Designing a minibinder against a plant leucine-rich repeat protein

A site built from strands and loops poses a mixed chemical problem: its backbone groups need hydrogen-bond partners, its oily and aromatic side chains need cover, and its charges are costly to bury alone. Here the target is a leucine-rich repeat-containing N-terminal plant-type domain-containing protein from fabids, possibly just one domain of it, and the binder is an 81-residue miniprotein. Every complex described is a model, and every binding outcome is a prediction drawn from those models rather than a measurement.

Target sequence: MQALLAFKQGLVDDENSLLSWGREAQNKDCCQWAGVYCNNQTGHVIKLDLGDQSLQGKISPKLIHLQHLEYLNLSFNNFSWSKIPDFIGSLSNLIYLDLSYANFGGQIPNQLGNLTHLQYLDLSFNGYSVIAPENSCTKPQLAL

Starting binder: MRSRDGLELEILAEDENIVKIRAYLGDRSVDVWLEQNPEEPNYWLIEFPDFGINTVLIYAEDEDEAWEKMMEQVLRYFRRQ

Predicted complex (target, then binder):
């Protein structure tokens, strides 16, 4: 619950796509929040599906606390040229990761190579840039 | 099935593990590569060579599923353009 609220607080949500997220509503159970899906047996958040929600801002580092996350879709949003955070590589249960068309910038973090369970990875159609010390490679280094 | 929702595909080149394709939707086109990992054959890459580092990793049980997922990625591209 706290990690998702910190994530919401890091965002500008002018279209109120995350209106159901909050402690004060009847939705104290985050498993009932829009785009949030939990394991039926454990109650852990396993899926966060927020594609194409007109969200703006940055990914909160508190998202690292969703240790059971298997599915993360933040595609077709606007992360304002922010960098994909290194901590995404610590979400070791990820099977599905879609950060496409989301206005990420900077460099793709090497820590994404730690995600050995991925069956879907889409980082395409963002605004990545190369800082001069990293320009010796001509191919992406995705370890499969 | 290599035709879907008005999408037409032209094979530009084919090698053991990679097929290079030009996809058409009406007057628009985009080049896309479908590459199978020879060491992990259920893992595939979908690449858009005209746009730099634009690679999608997928898992597919067989080649037909890999082609279906590639076509979905191409349709996503055309909807955004």
């Amino acid at each position: 619950m706290q990690a998702l609220l910190a994530f919401k607080q890091g965002l500008v949500d002018d279209e109120n796509s995350l209106l159901s997220w909050g402690r004060e509503a009847q939705n104290k159970d985050c498993c009932q929040w829009a785009g949030v899906y939990c394991n039926n047996q454990t109650g852990h958040v396993i899926k966060l599906d927020l594609g194409d929600q007109s969200l703006q801002g940055k990914i909160s580092p508190k998202l690292i606390h969703l240790q059971h996350l298997e599915y993360l879709n933040l595609s077709f949003n606007n992360f304002s040229w922010s960098k994909i955070p290194d901590f995404i590589g610590s979400l070791s249960n990820l099977i599905y990761l879609d950060l496409s068309y989301a206005n990420f910038g900077g460099q793709i973090p090497n820590q994404l190579g730690n995600l050995t369970h991925l069956q879907y990875l889409d980082l395409s159609f963002n605004g990545y840039s190369v800082i001069a010390p990293e320009n010796s490679c001509t191919k992406p280094q995705l370890a499969l | 099935m290599r035709s879907r929702d008005g999408l037409e595909l032209e094979i530009l080149a084919e090698d053991e593990n990679i097929v290079k394709i030009r996809a058409y939707l009406g007057d628009r086109s985009v080049d896309v590569w479908l590459e199978q990992n020879p060491e992990e054959p259920n893992y595939w890459l979908i690449e858009f060579p005209d746009f730099g580092i634009n690679t999608v990793l997928i898992y597919a049980e067989d080649e037909d599923e890999a082609w279906e997922k590639m076509m979905e990625q191409v349709l996503r591209y055309f909807r955004r353009q």

Each design is made from, and compared with, the best one so far, called the parent sequence.

Problem: What happens with L57F in the binder's fifth strand and R76T in its helix?

Solution: Predicted binding is weaker. In the parent sequence, Leu57 pairs its backbone with target Leu121 and touches Leu144, while Arg76 forms salt bridges with target Asp98 and Asp122. Threonine cannot replace that charge, which may matter, but the new complex is too uncertain to read and neither substitution is isolated.

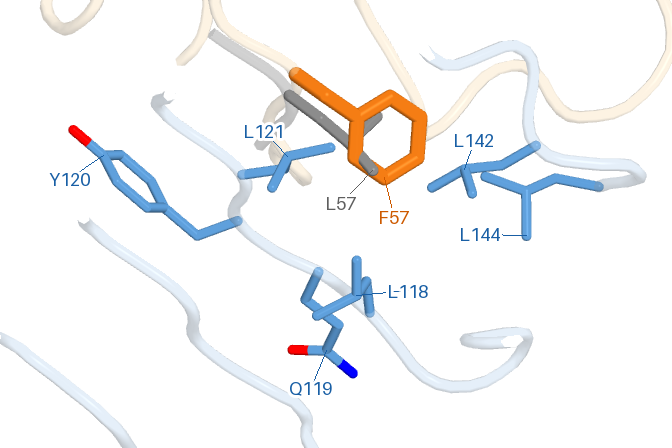
L57F near target Leu121, Leu142 and Leu144, with the old side chain in gray, the new one in orange and target residues in blue. Here and below, any dashes link polar atoms that lie close in one sampled model; some don't hold up in repeat predictions, and the text doesn't count them.

Problem: How do N54W and L57I, both in the fifth strand, fare?

Solution: They weaken predicted binding. Binder Asn54 originally lies against target Ser124 and hydrogen-bonds to the backbone of Phe125. A bulky tryptophan might crowd that spot, or isoleucine's branching might fit poorly beside target Leu121, but no reliable placement of the binder emerges to settle it.

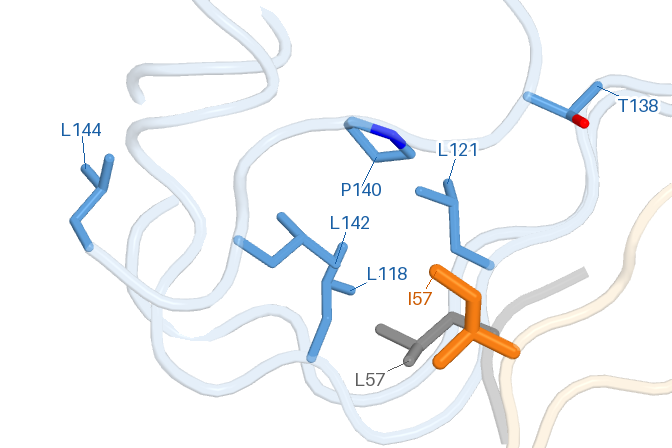
L57I near target Leu121, Leu142 and Leu144.

Problem: What about N54S, together with Q73A in the helix?

Solution: Predicted binding is stronger, and this becomes the parent sequence. Ser54 only grazes target Ser124, and Ala73 gives up glutamine's hydrogen bond to target Tyr120. Meanwhile, binder Ile53 gains contact with target Ile108 and Tyr128. Smaller side chains may let the neighboring loop settle closer, though neither substitution can be credited alone.

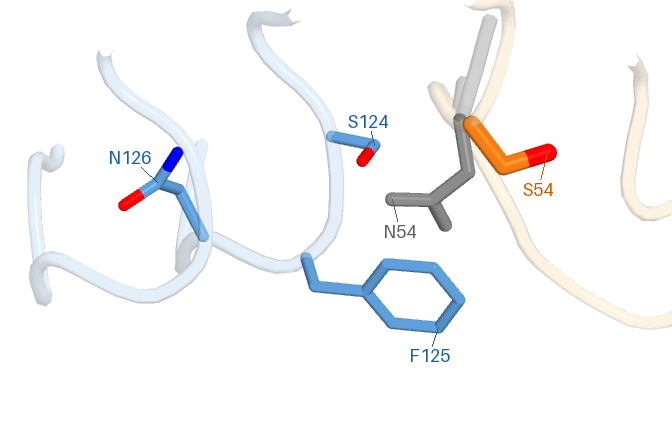
N54S beside target Ser124, Phe125 and Asn126.

Problem: What follows from K69F and R76K, both in the helix?

Solution: The pair strengthens predicted binding and is carried forward. Binder Lys69 has no lasting target contact, whereas Phe69 rests against target Tyr120. Lys76 loses arginine's hydrogen bond to that tyrosine but keeps the salt bridges to Asp98 and Asp122, the hydrogen bond to Ser100 and contact with the target's Phe76, and adds Tyr101. New aromatic packing with the charge preserved is a plausible joint explanation.

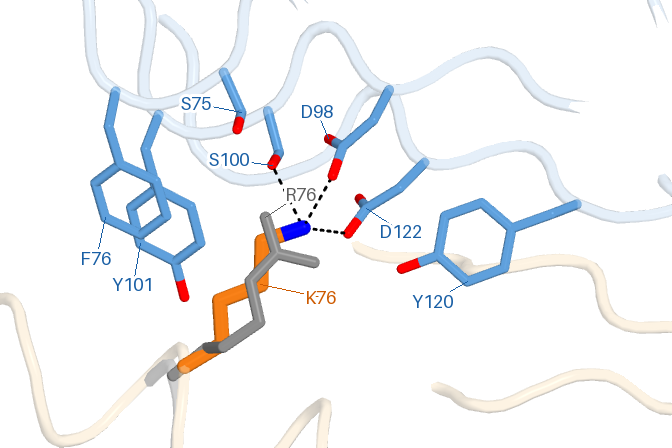
R76K among target Phe76, Asp98, Ser100, Tyr101 and Asp122.

Problem: What does I53V do in the loop before the fifth strand?

Solution: Predicted binding is about the same, so the parent sequence stays. The shorter valine keeps target Tyr128, loses Ile108 and makes a backbone hydrogen bond with Phe125. These changes may offset each other.

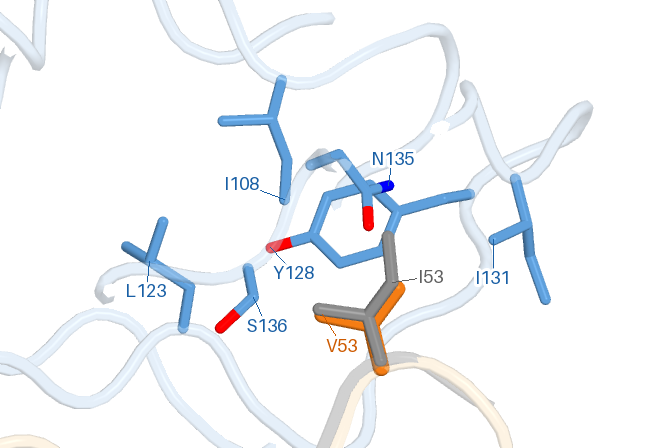
I53V near target Ile108, Leu123 and Tyr128.

Problem: How does the binder respond to K76V in its helix?

Solution: Predicted binding is much weaker. Valine is short and uncharged, so it cannot take over lysine's bonds to target Asp98, Asp122 and Ser100. The resulting geometry is uncertain, but this single substitution suggests that the acidic pair needs a positive partner.

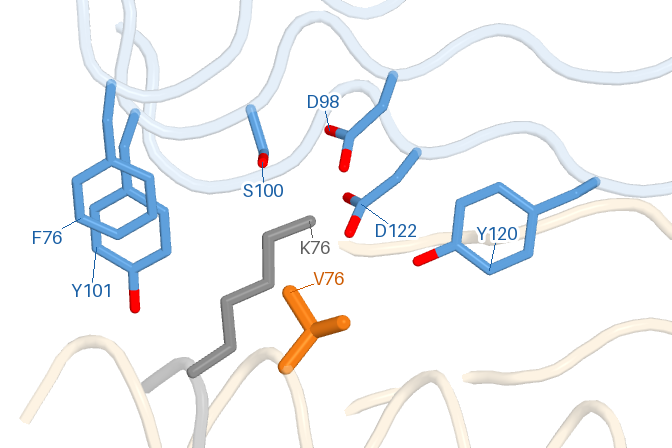
K76V with target Asp98, Ser100 and Asp122.

Problem: What comes of Y77M, one residue further along the helix?

Solution: The models predict much weaker binding. Methionine still touches target Phe125, as tyrosine does, but binder Tyr43 loses its hydrogen bond to the backbone of target Leu118, and Ile53 loses target Ile108. A flexible chain may brace the interface less well than a flat ring.

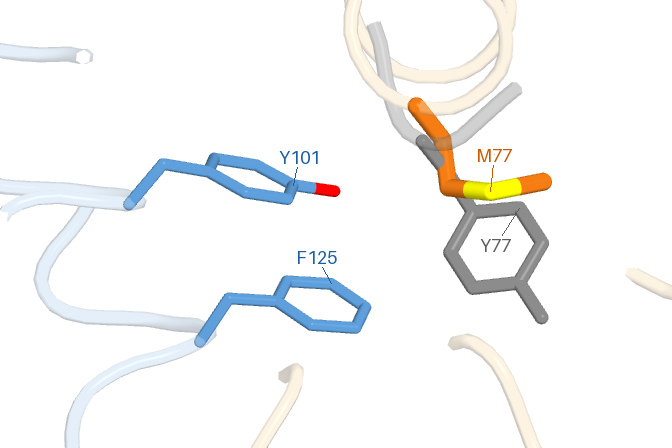
Y77M near target Tyr101 and Phe125.

Problem: What is the effect of F51L in the loop, combined with L57M in the fifth strand?

Solution: Predicted binding weakens. Leu51 stays against target Phe125. Met57 retains its backbone pairing with target Leu121 and also reaches Leu118 and Leu144, while binder Ile53 slips off target Ile108. Losing the ring at position 51 might outweigh methionine's reach, but the effects cannot be separated.

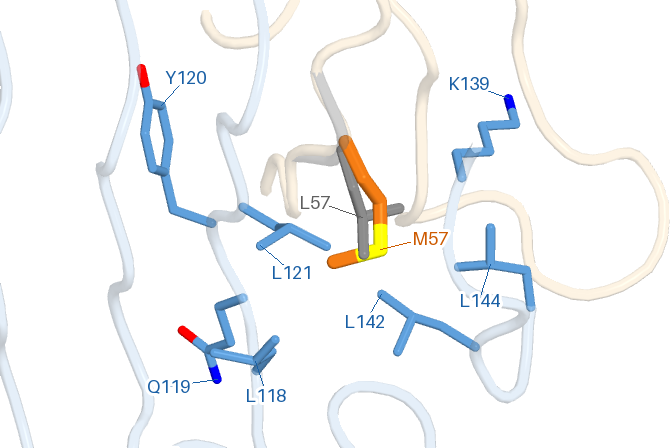
L57M near target Leu118, Leu121 and Leu144.

Problem: How does Y77T fare in the helix?

Solution: It makes predicted binding much weaker. Threonine still meets target Phe125, and again binder Tyr43 loses its bond to target Leu118. A hydroxyl on a short side chain appears no replacement for tyrosine's size and shape.

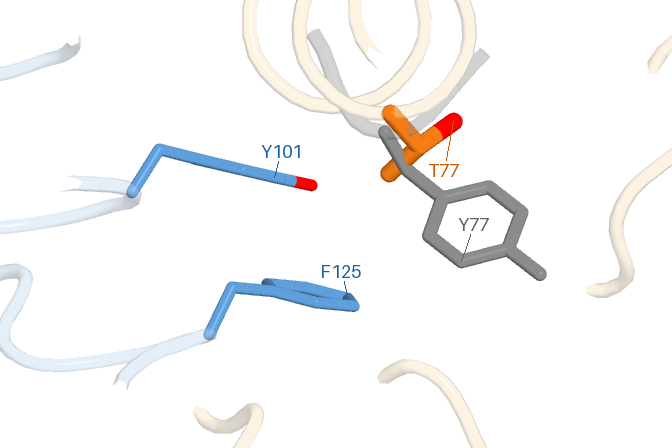
Y77T near target Tyr101 and Phe125.

Problem: What happens when F51W enlarges the ring in the loop?

Solution: Binding is predicted to be weaker. Tryptophan lies against target Phe125 just as phenylalanine does, so the contacts do not explain the loss. Being aromatic is apparently not enough here.

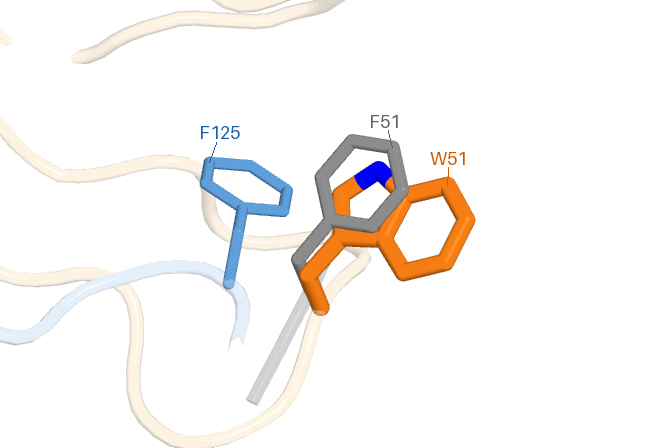
F51W beside target Phe125.

Problem: What does R80Y do at the end of the helix?

Solution: Predicted binding becomes stronger, giving a new parent sequence. Arg80 forms a salt bridge with target Asp52 and lies against target Phe76 and Tyr101. Tyrosine gives up the bridge and keeps both aromatic neighbors. A rigid ring probably suits them better, and an exposed salt bridge may be worth little in competition with water.

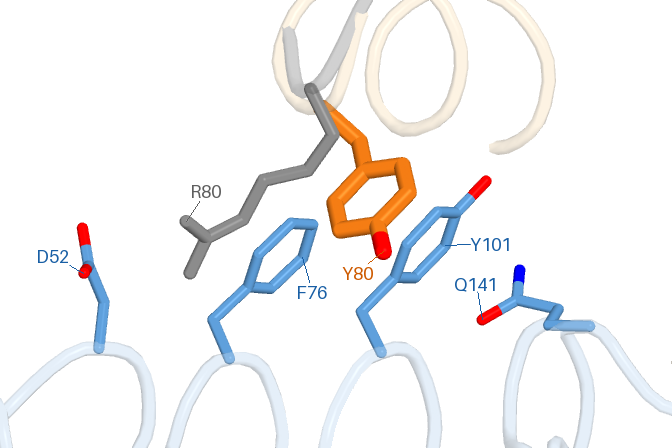
R80Y near target Asp52, Phe76 and Tyr101.

Problem: How do F51H in the loop and Y59F in the fifth strand perform?

Solution: Together they give weaker predicted binding. His51 still touches target Phe125, and Phe59 preserves both backbone pairing and packing with target Gln119. The contacts reveal no cause, although the more polar histidine may be a poorer neighbor for an oily ring.

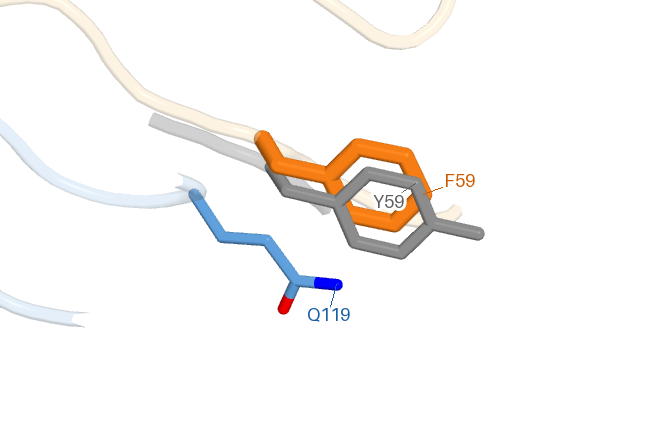
Y59F beside target Gln119.

Problem: What results from I53P in the loop?

Solution: Predicted binding is essentially unchanged, and the substitution is not kept. Proline holds on to target Tyr128 but loses contact with Ile108 and the backbone hydrogen bond to Phe125. As with valine, the position seems tolerant so long as Tyr128 is met.

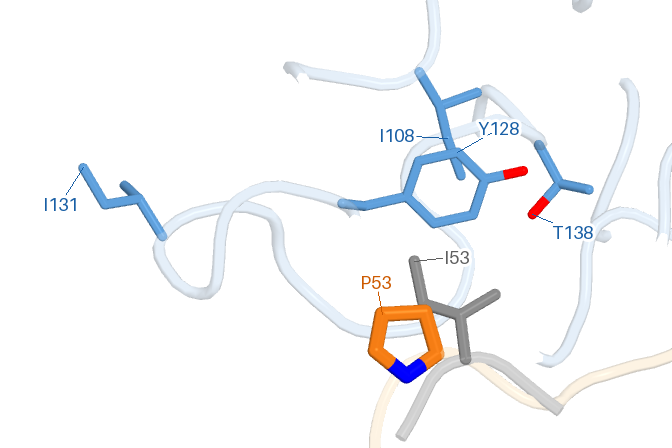
I53P near target Ile108 and Tyr128.

Problem: What about L57Y and Y59N, both in the fifth strand?

Solution: This design has weaker predicted binding. Both positions keep their backbone pairing, Tyr57 adds contact with target Leu142, and Asn59 adds a hydrogen bond to target Gln119. However, binder Tyr43 loses its bond to target Leu118. Local gains may come at the cost of the surrounding fit.

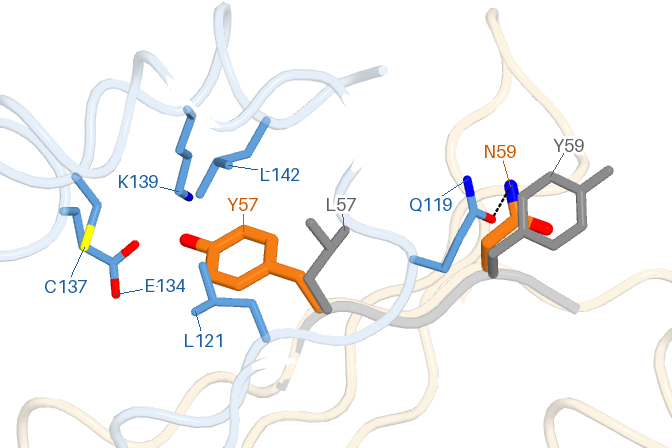
L57Y and Y59N near target Gln119, Leu121 and Leu142.

Problem: What follows from T55F in the same strand?

Solution: Predicted binding is much stronger, and this becomes the parent sequence. Threonine merely brushes target Leu121, Leu123 and Ser124. Phenylalanine nestles against Ile108, Leu123 and Pro140, while its backbone hydrogen-bonds with Leu123 and Ser124. Binder Glu35 gains a salt bridge to target Lys139, and Ser54 trades packing on target Phe125 for a bond to its backbone, though Ile53 leaves Ile108. The ring probably fills a hydrophobic hollow and helps extend the strand pairing.

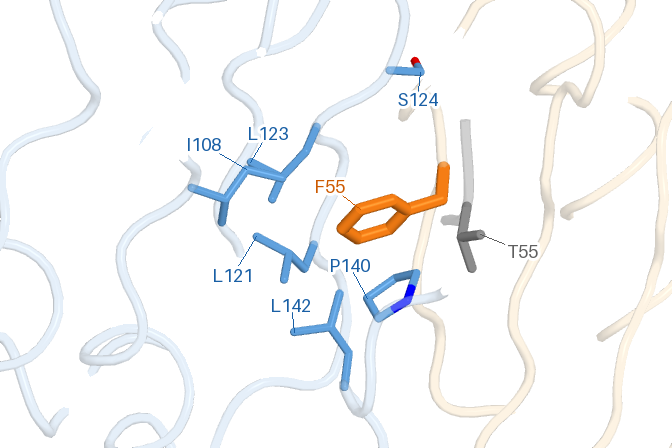
T55F among target Ile108, Leu123, Ser124 and Pro140.

Problem: How does the binder fare with E35S in its third strand and F55R in its fifth?

Solution: Much weaker binding is predicted. Ser35 loses the salt bridge to target Lys139. Arg55 abandons phenylalanine's packing and backbone pairing and instead meets target Leu144, bonding to its backbone. Binder Leu57 picks up target Gln141, but Ser54 loses its bond to Phe125. A charge probably suits the oily hollow poorly, although either substitution could contribute.

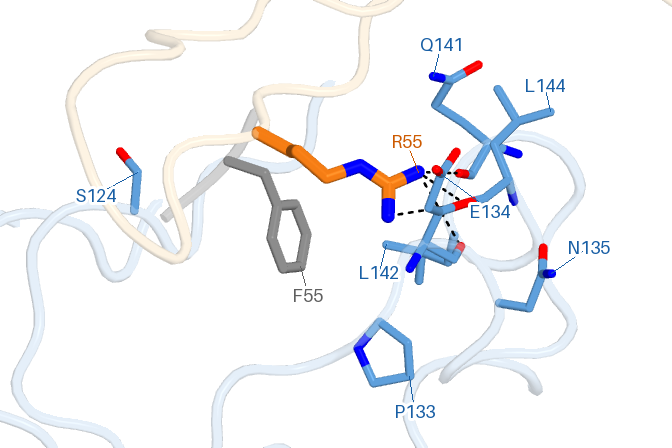
F55R near target Ser124, Gln141 and Leu144.

Problem: What do E35W and L57Y do in those two strands?

Solution: They leave predicted binding about the same and are not kept. Trp35 lies against target Lys139 in place of the salt bridge. Tyr57 keeps the backbone pairing with target Leu121, but its packing moves from Leu121 and Leu142 to Leu144. Unless opposing effects cancel, the salt bridge seems replaceable and position 57 can accept a ring.

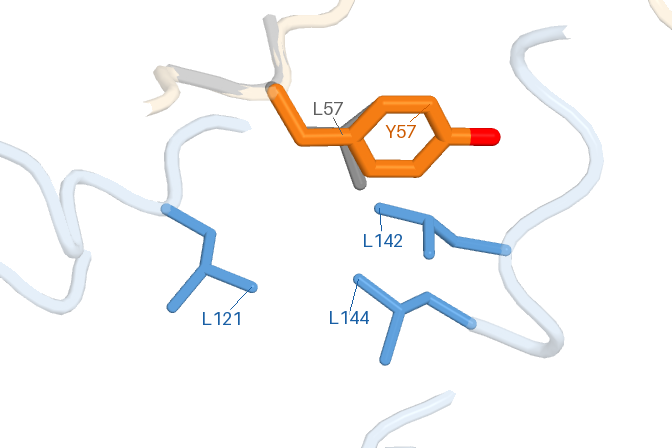
L57Y near target Leu121, Leu142 and Leu144.

Problem: What comes of V56N in the fifth strand with Y77F in the helix?

Solution: Predicted binding is much weaker. Asn56 adds hydrogen bonds to valine's neighbors, target Tyr120 and Asp122, and Phe77 still touches target Phe125. Yet binder Ser54 and Phe55 lose their bonds to the target backbone from Leu123 to Phe125. The new polar contacts may come at the expense of strand pairing.

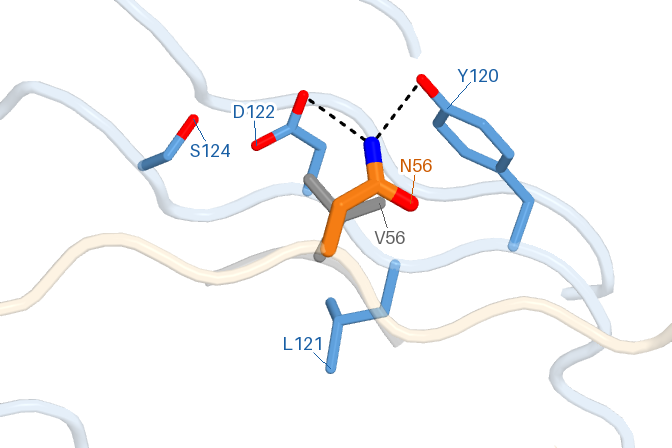
V56N beside target Tyr120 and Asp122.

Problem: How does Y77F fare on its own?

Solution: Predicted binding is weaker, though by less than with V56N, which suggests that asparagine adds a cost of its own. Phe77 keeps target Phe125, but binder Tyr80 loses target Tyr101. Phenylalanine costs less than methionine or threonine did in an earlier parent sequence, so both tyrosine's ring and its hydroxyl seem useful.

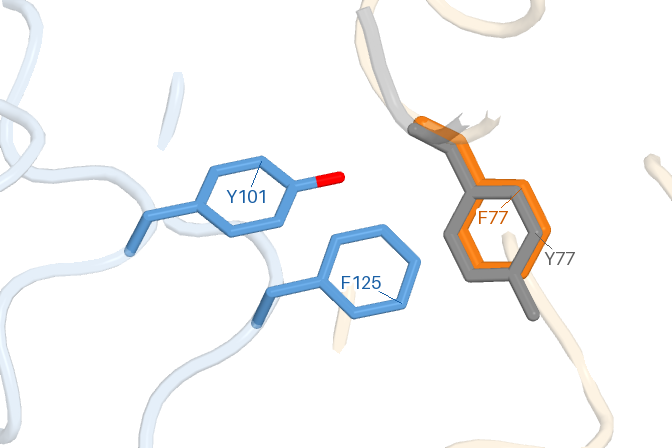
Y77F near target Tyr101 and Phe125.

The best design overall is the one produced by T55F, which also carries N54S, K69F, Q73A, R76K and R80Y. Its modeled interface is confident, and its predicted binding is much stronger than that of the starting binder.

Final binder: MRSRDGLELEILAEDENIVKIRAYLGDRSVDVWLEQNPEEPNYWLIEFPDFGISFVLIYAEDEDEAWEFMMEAVLKYFRYQ

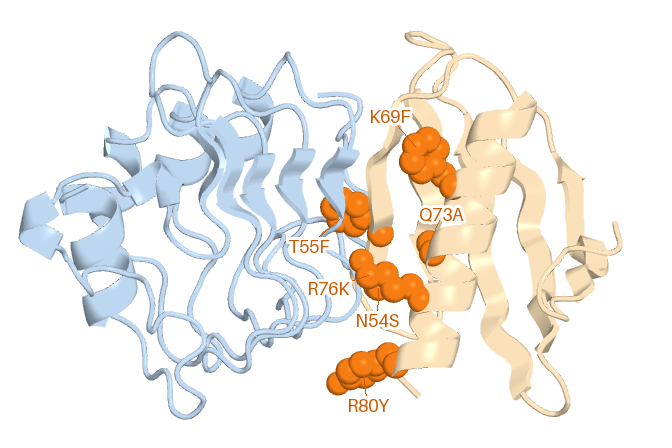
The final complex, with the target in pale blue, the binder in pale orange and side chains that differ from the start as orange spheres.

The predictions favor a binder whose fifth strand pairs with the target backbone at Gln119, Leu121, Leu123 and Ser124, supported by Tyr43's hydrogen bond to target Leu118. Along that strand they favor a large hydrophobic ring at position 55, facing target Ile108, Leu123 and Pro140, and nonpolar valine at 56. Small Ser54, leucine at 57 and tyrosine at 59 accompany these, although none is tested alone.

In the helix, the models favor a long, positive side chain at position 76 for target Asp98 and Asp122, and tyrosine at 80 for target Phe76 and Tyr101. Phe69 covers target Tyr120, with its benefit seen only alongside Lys76. Around target Phe125, binder Phe51 and Tyr77 are preferred to every replacement tried. Binder position 53, and perhaps 35, allows more freedom.

The predictions argue against removing the charge at 76, replacing Tyr77, enlarging Phe51 and, with less certainty, placing charged or polar side chains at 55 and 56. They give little reward to extra side-chain hydrogen bonds when bonds to the target backbone are lost in exchange.